The target was a polymerase beta nucleotidyltransferase domain-containing protein from Lachnospira eligens.

Target sequence: MSADKGAILNMKYNLPDRILREIVSFAKEHSITKIILFGSRARGTNTERSDIDIAVYGGDFDGFYWDVKEKTHSLLMFDIVQADVSISDELKEEIEKDGVVIYEKA

Starting binder: VPLSPRAQRRIRRRARNHRALRRIARLLPEEAEVQAFIRRRLRRARRRGQTRPVREEADILRLIFREQQAAAQ

The predicted pose of the binder on its target:
């Protein structure tokens, strides 16, 4: 994640740099291949207190999931979906329409 | 069916570490409010087609709530 992309994500989606760096660090540790921000933050309709909705692809999902829930320095709720297994058509459409890639493995 | 001792230890560790749920539990003084929060989370999870992680979080929140109630005794 370049510093320019982190600043854009912070400004546009109210996604603090520290939280993003922690998510990326956990993603690398668990071999996650892609993370997509969705929901109100991706649509720009969020408040400061809105959940952080992320769709996660590949790797060790359970390890990533609990590292984020247990170890991020945030009091906000993360809604983390394993997007490379079965998810509803409604969620697929939401991710396609509004989703913002925040991490992708090189 | 009762949880195994190993599952109980896992849930307790996660409850200790889950900052967001510990904050939420302090803001929800009544059991009815905790159940309403859980129902809302599960409803969203069902619409998305994935409930397992949210069901696990619900168990953790119930544990945190009961521990906080016992401490306030």
């Amino acid at each position: 994640m370049s510093a320019d992309k982190g600043a854009i994500l912070n400004m546009k989606y109210n996604l603090p740099d520290r939280i993003l760096r922690e998510i990326v660090s956990f993603a690398k540790e668990h071999s996650i291949t892609k993370i997509i921000l969705f929901g109100s933050r991706a649509r720009g309709t969020n408040t400061e207190r809105s959940d952080i909705d992320i769709a996660v692809y590949g790797g060790d999902f359970d390890g990533f999931y609990w590292d984020v829930k247990e170890k991020t320095h945030s009091l906000l709720m993360f809604d983390i979906v394993q997007a490379d297994v079965s998810i509803s058509d409604e969620l697929k459409e939401e991710i396609e329409k509004d989703g913002v890639v925040i991490y992708e493995k090189a | 069916v009762p949880l195994s001792p190993r599952a109980q230890r896992r849930i307790r560790r996660r409850a200790r570490n889950h900052r967001a749920l510990r904050r939420i539990a302090r803001l929800l003084p009544e059991e009815a409010e905790v159940q309403a929060f859980i129902r809302r989370r599960l409803r969203r999870a069902r619409r998305r087609g994935q409930t397992r992680p949210v069901r696990e979080e619900a168990d953790i929140l119930r544990l945190i709530f009961r521990e906080q109630q016992a401490a306030a005794q």

All structures and binding outcomes described here were computed, and none was measured in an experiment.

The first variant combined Gln50→Lys and Glu57→Met in helix 4 of the starting binder, the initial template. Gln50 had hydrogen-bonded to the target backbone at Gln82 and Ser86, and Glu57 had formed a salt bridge with target Lys69. The predicted interface was far worse than the template's. No reliable bound arrangement emerged, so lost polar contacts were only a possible cause, and neither mutation could be singled out.

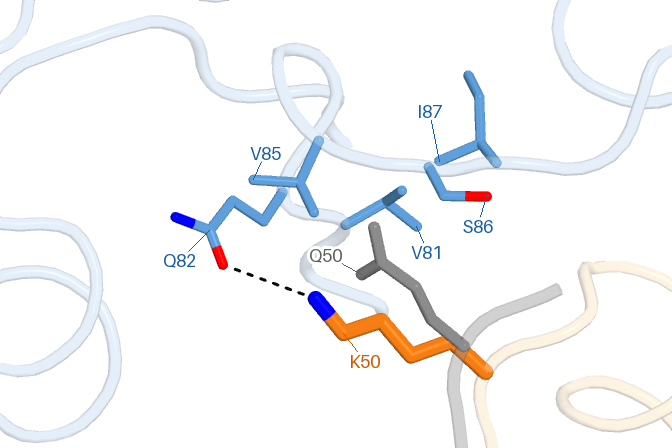
Gln50→Lys near target Gln82, Ser86 and Ile87, with the old side chain gray, the new one orange and target residues blue. Each close-up shows one of several predicted models, with close polar atoms joined by dashes; the discussion ignores those that don't recur across predictions.

Glu56→Lys reversed the charge of a helix 4 residue that lay against target Trp66. Predicted binding stayed about level, and the template was kept. Lysine rested on the same ring, suggesting that the side chain's hydrocarbon portion mattered more than its charge.

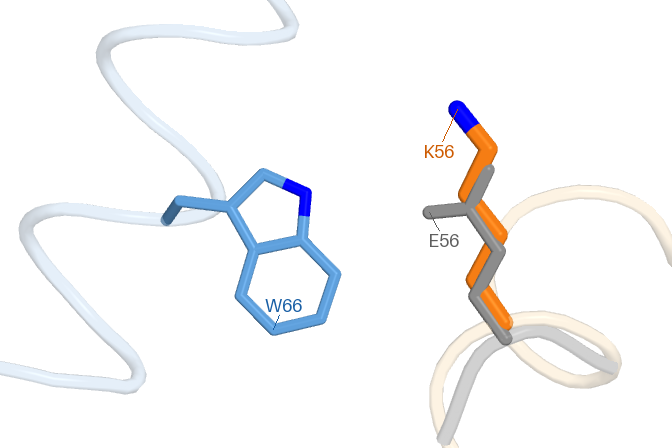
Glu56→Lys beside target Trp66.

Arg10→Glu, at a helix 1 position without lasting target contact, was paired with Glu56→Met at the contact with target Trp66. Binding was expected to diminish. Methionine still met Trp66 and Glu10 found no steady partner, but binder Asn17 lost its hydrogen bond to target Glu70. Either mutation could have been responsible.

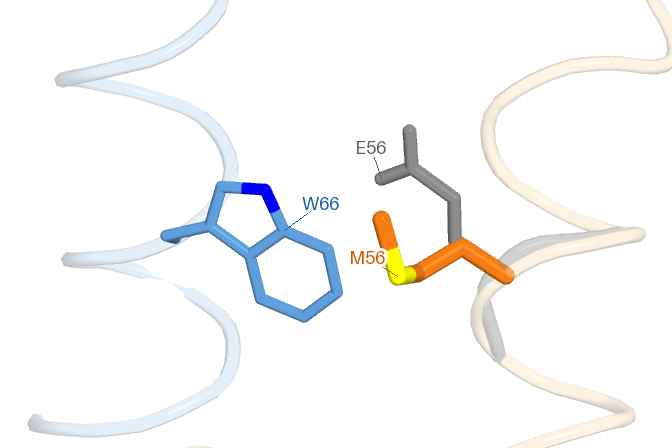
Glu56→Met beside target Trp66.

Arg52→Val and Glu56→Asp altered helix 4, where the arginine had formed a salt bridge with target Asp62 and the glutamate had touched target Trp66. The modelled interface was much poorer than the template's. The binder could not be placed with confidence, leaving no contacts to explain the result.

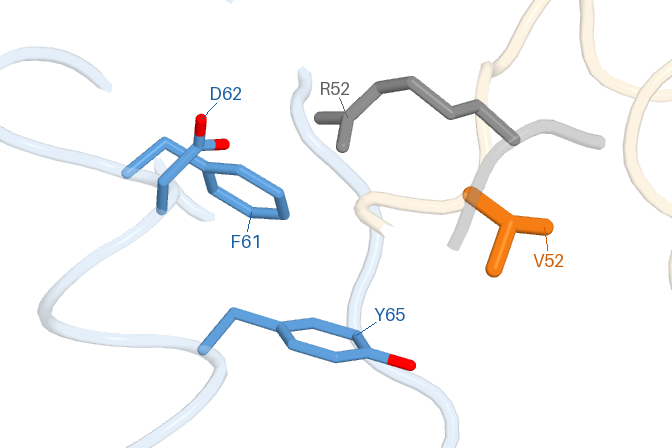
Arg52→Val near target Phe61, Asp62 and Tyr65.

Arg19→Glu came with Glu57→Asp. Arg19, in helix 2, had hydrogen-bonded to the backbone of target Thr72, while Glu57 had paired with target Lys69. Predicted binding dropped. Asp57 kept the salt bridge and added a hydrogen bond to target Tyr65, but Glu19 only grazed target Ser74 and Leu75. Position 19 may have contributed, since a carboxylate cannot donate a hydrogen bond to a backbone carbonyl.

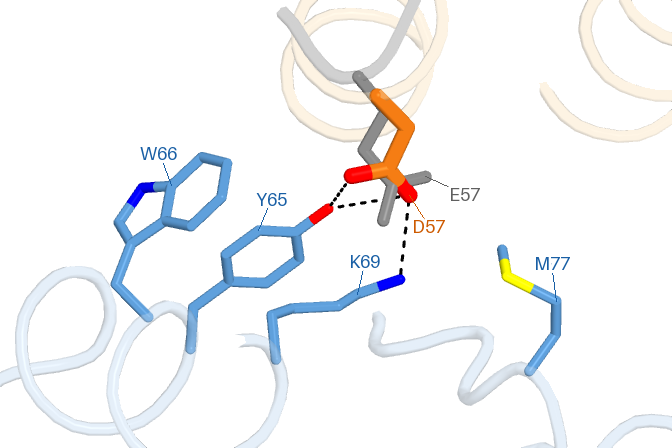
Glu57→Asp among target Tyr65, Trp66, Lys69 and Met77.

Arg19→Ile changed only the residue that had bonded to the backbone of target Thr72. Weaker binding was expected. Isoleucine made just glancing contact with target Thr72, Ser74 and Leu75, probably because it lacked both arginine's reach and its hydrogen-bond donors.

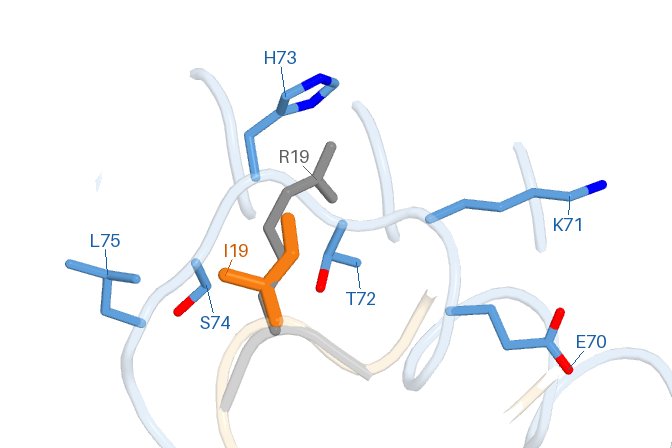
Arg19→Ile alongside target residues Glu70 to Leu75.

Arg19→Asp placed a short acidic side chain at the same contact with target Thr72. The computed interface fell far below the template's. Aspartate lay against target Leu75, but the backbone bond was gone, as was the bond from binder Asn17 to target Glu70. Setting a negative charge against a nonpolar residue may have added to the cost.

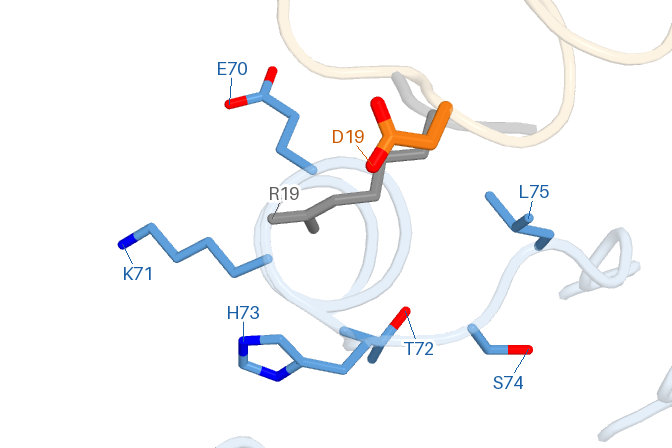
Arg19→Asp alongside target residues Glu70 to Leu75.

Leu21→Lys, at a helix 2 contact with target Met77, was combined with Glu57→Asp, at the salt bridge to target Lys69. Predicted binding dropped sharply. Both contacts survived, but Lys21 brought its positive charge close to that of Lys69, and binder Arg13 and Asn17 lost their bonds to target Glu70. Repulsion at a formerly hydrophobic position was a plausible cause, although Leu21→Lys was not tested alone.

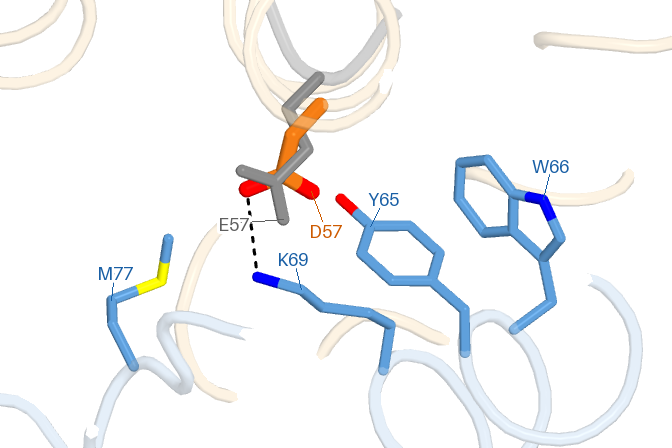
Glu57→Asp near target Tyr65, Trp66, Lys69 and Met77.

Arg48→Pro and Gln50→Arg were made together. Arg48, in helix 3, had formed salt bridges with target Asp53 and Asp79, leaned on target Phe38 and Leu91, and shared a backbone hydrogen bond with target Ser88. Gln50 had held the target backbone at Gln82 and Ser86. Binding was expected to be greatly diminished. No dependable complex was obtained; proline may have distorted the helix besides removing the charge, but its effect could not be isolated.

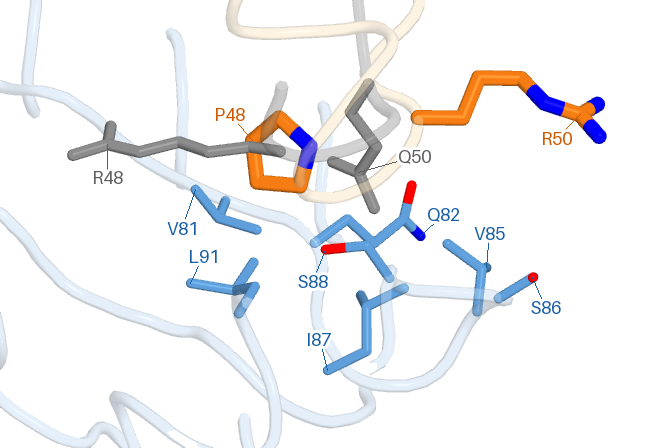
Arg48→Pro and Gln50→Arg near target Gln82, Ser86, Ser88 and Leu91.

Pro53→Ser replaced a helix 4 residue resting on target Tyr65. The predicted interface roughly equalled that of the template, which was retained. Serine touched the same tyrosine, so the proline ring itself appeared dispensable.

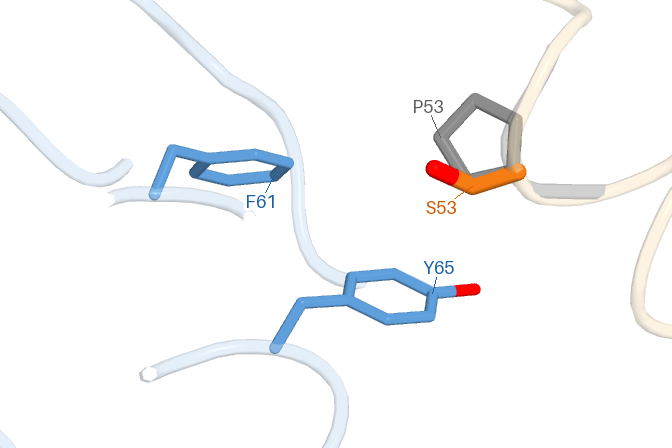
Pro53→Ser beside target Phe61 and Tyr65.

Arg48→His changed the arginine that had paired with target Asp53 and Asp79. Modelled binding fell. Histidine fitted against target Phe38, Val81 and Leu91 and kept the backbone bond to target Ser88, but the salt bridges disappeared, as did the one from binder Arg41 to Asp79. A shorter, mostly neutral side chain seemed less suited to this acidic patch.

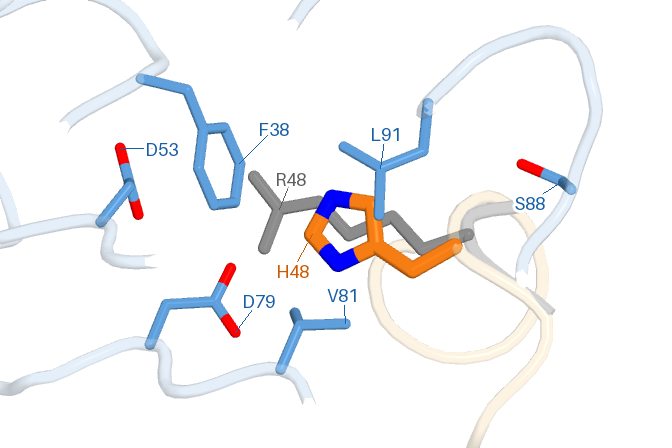
Arg48→His among target Phe38, Asp53, Asp79, Val81, Ser88 and Leu91.

Arg52→Leu substituted a nonpolar residue for the salt-bridge partner of target Asp62. Expected binding was essentially unaltered, and the template stayed. Leucine made no persistent target contact, suggesting that the salt bridge had contributed little and that its loss alone did not explain the earlier result for Arg52→Val with Glu56→Asp.

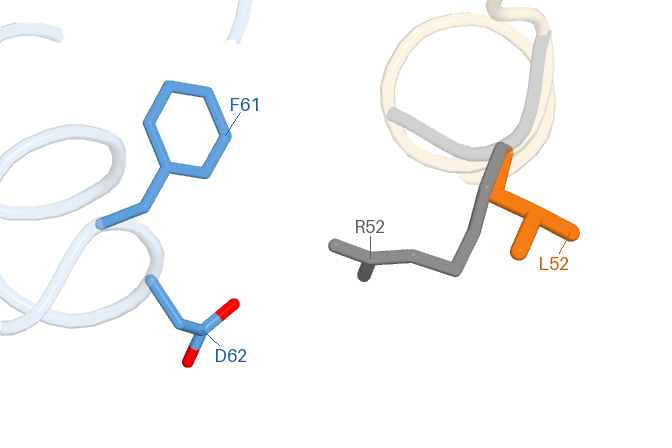
Arg52→Leu near target Phe61 and Asp62.

Pro53→His put a larger ring at the contact with target Tyr65. The predicted interface was better, and this variant became the template. Histidine nestled against target Phe61, Tyr65 and Trp66 and hydrogen-bonded to target Asp62, while binder Glu57 gained contact with Trp66. The polar aromatic ring probably helped by engaging surface that neither proline nor serine had reached.

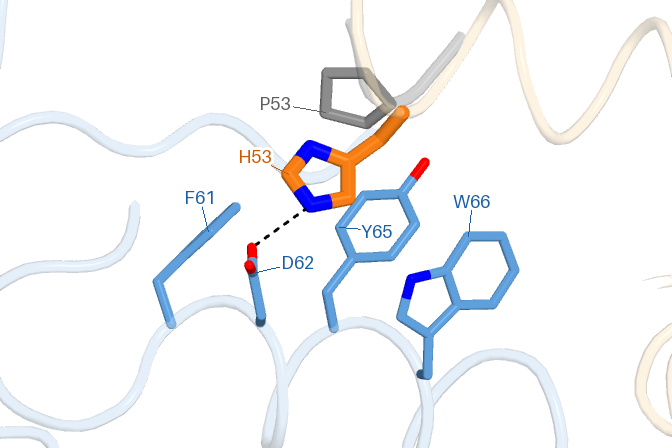
Pro53→His among target Phe61, Asp62, Tyr65 and Trp66.

On the His53 template, Arg19→Trp replaced the arginine bonded to the backbone of target Thr72. Computed binding declined. Tryptophan lay on target Leu75 without making that bond, and binder Asn17 again lost its bond to target Glu70. Nonpolar bulk apparently could not stand in for a long, flexible, positive side chain.

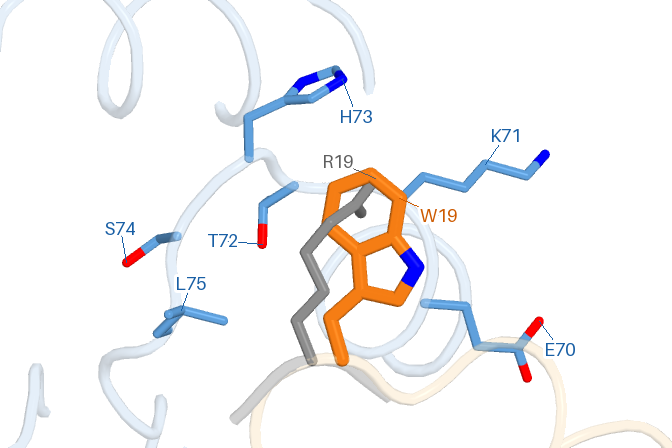
Arg19→Trp alongside target residues Glu70 to Leu75.

Arg23→His in helix 2 was paired with Thr51→Leu in helix 4. Arg23 had touched target Leu75 and hydrogen-bonded to its backbone, whereas Thr51 had no regular target partner. Binding was expected to improve, and both mutations joined His53 in the template. His23 kept only the packing against Leu75, and Leu51 made no steady contact. Binder Arg19 now met target His73, and binder Arg48 and Gln50 met target Val81, while hydrogen bonds to target Ser88 and Gln82 were lost. A shift in packing may have helped, but the contacts gave no clear explanation, and neither mutation could be credited alone.

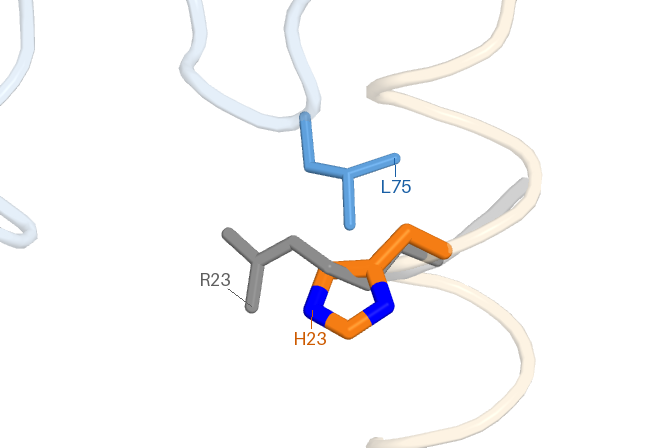
Arg23→His beside target Leu75.

His18→Tyr enlarged a residue in the loop between helices 1 and 2 that had rested against target Lys69. The modelled interface was far worse than the template's. No trustworthy placement of the binder was found, so crowding by the larger ring remained a guess.

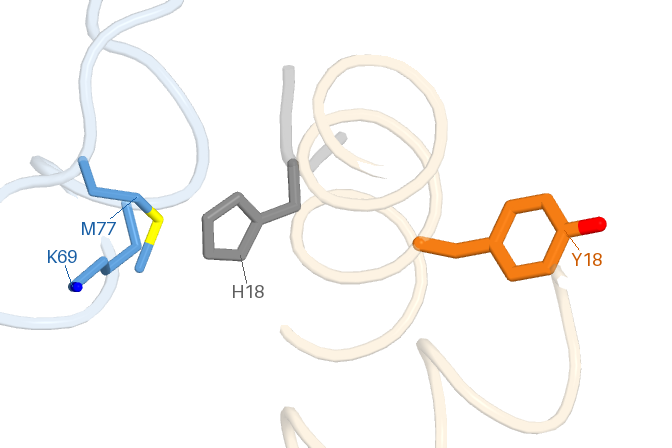
His18→Tyr laid onto the template's pose, near target Lys69 and Met77.

The best design overall carried Arg23→His, Thr51→Leu and Pro53→His. Its interface was modelled with confidence, and it was predicted to bind far better than the starting binder.

Final binder: VPLSPRAQRRIRRRARNHRALRHIARLLPEEAEVQAFIRRRLRRARRRGQLRHVREEADILRLIFREQQAAAQ

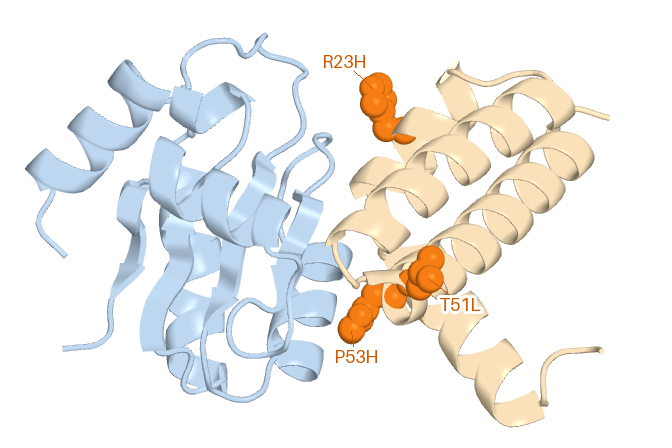
The final complex, with the target pale blue, the binder pale orange and the side chains that differ from the start as orange spheres.

Taken together, the predictions favored a binder that matched the target's aromatic helix, its acidic patch and its loop from Thr72 to Met77. Against target Phe61, Tyr65 and Trp66, they preferred histidine at binder position 53, which combined ring packing with a hydrogen bond to target Asp62. At target Asp51, Asp53 and Asp79, they favored long positive side chains, with binder Arg48 outperforming histidine and Arg41 and Arg44 adding salt bridges. Along the loop, they favored binder Arg19 over every replacement tried, retained hydrophobic Ala20, Leu21 and Ile24, and preferred His23 when accompanied by Leu51.

The favored binder also kept Arg13, Arg14 and Asn17 on target Glu70, His18 and Glu57 on target Lys69, and Gln50 on the backbone of target Ile80. Binder positions 52 and 56 tolerated leucine and lysine, respectively, without gain. The predictions argued against tyrosine at binder position 18, acidic or hydrophobic residues at 19 and loss of arginine at 48. With less certainty, because the mutations came in pairs, they also disfavored lysine at 21, positive residues at 50 and loss of the acid at 57.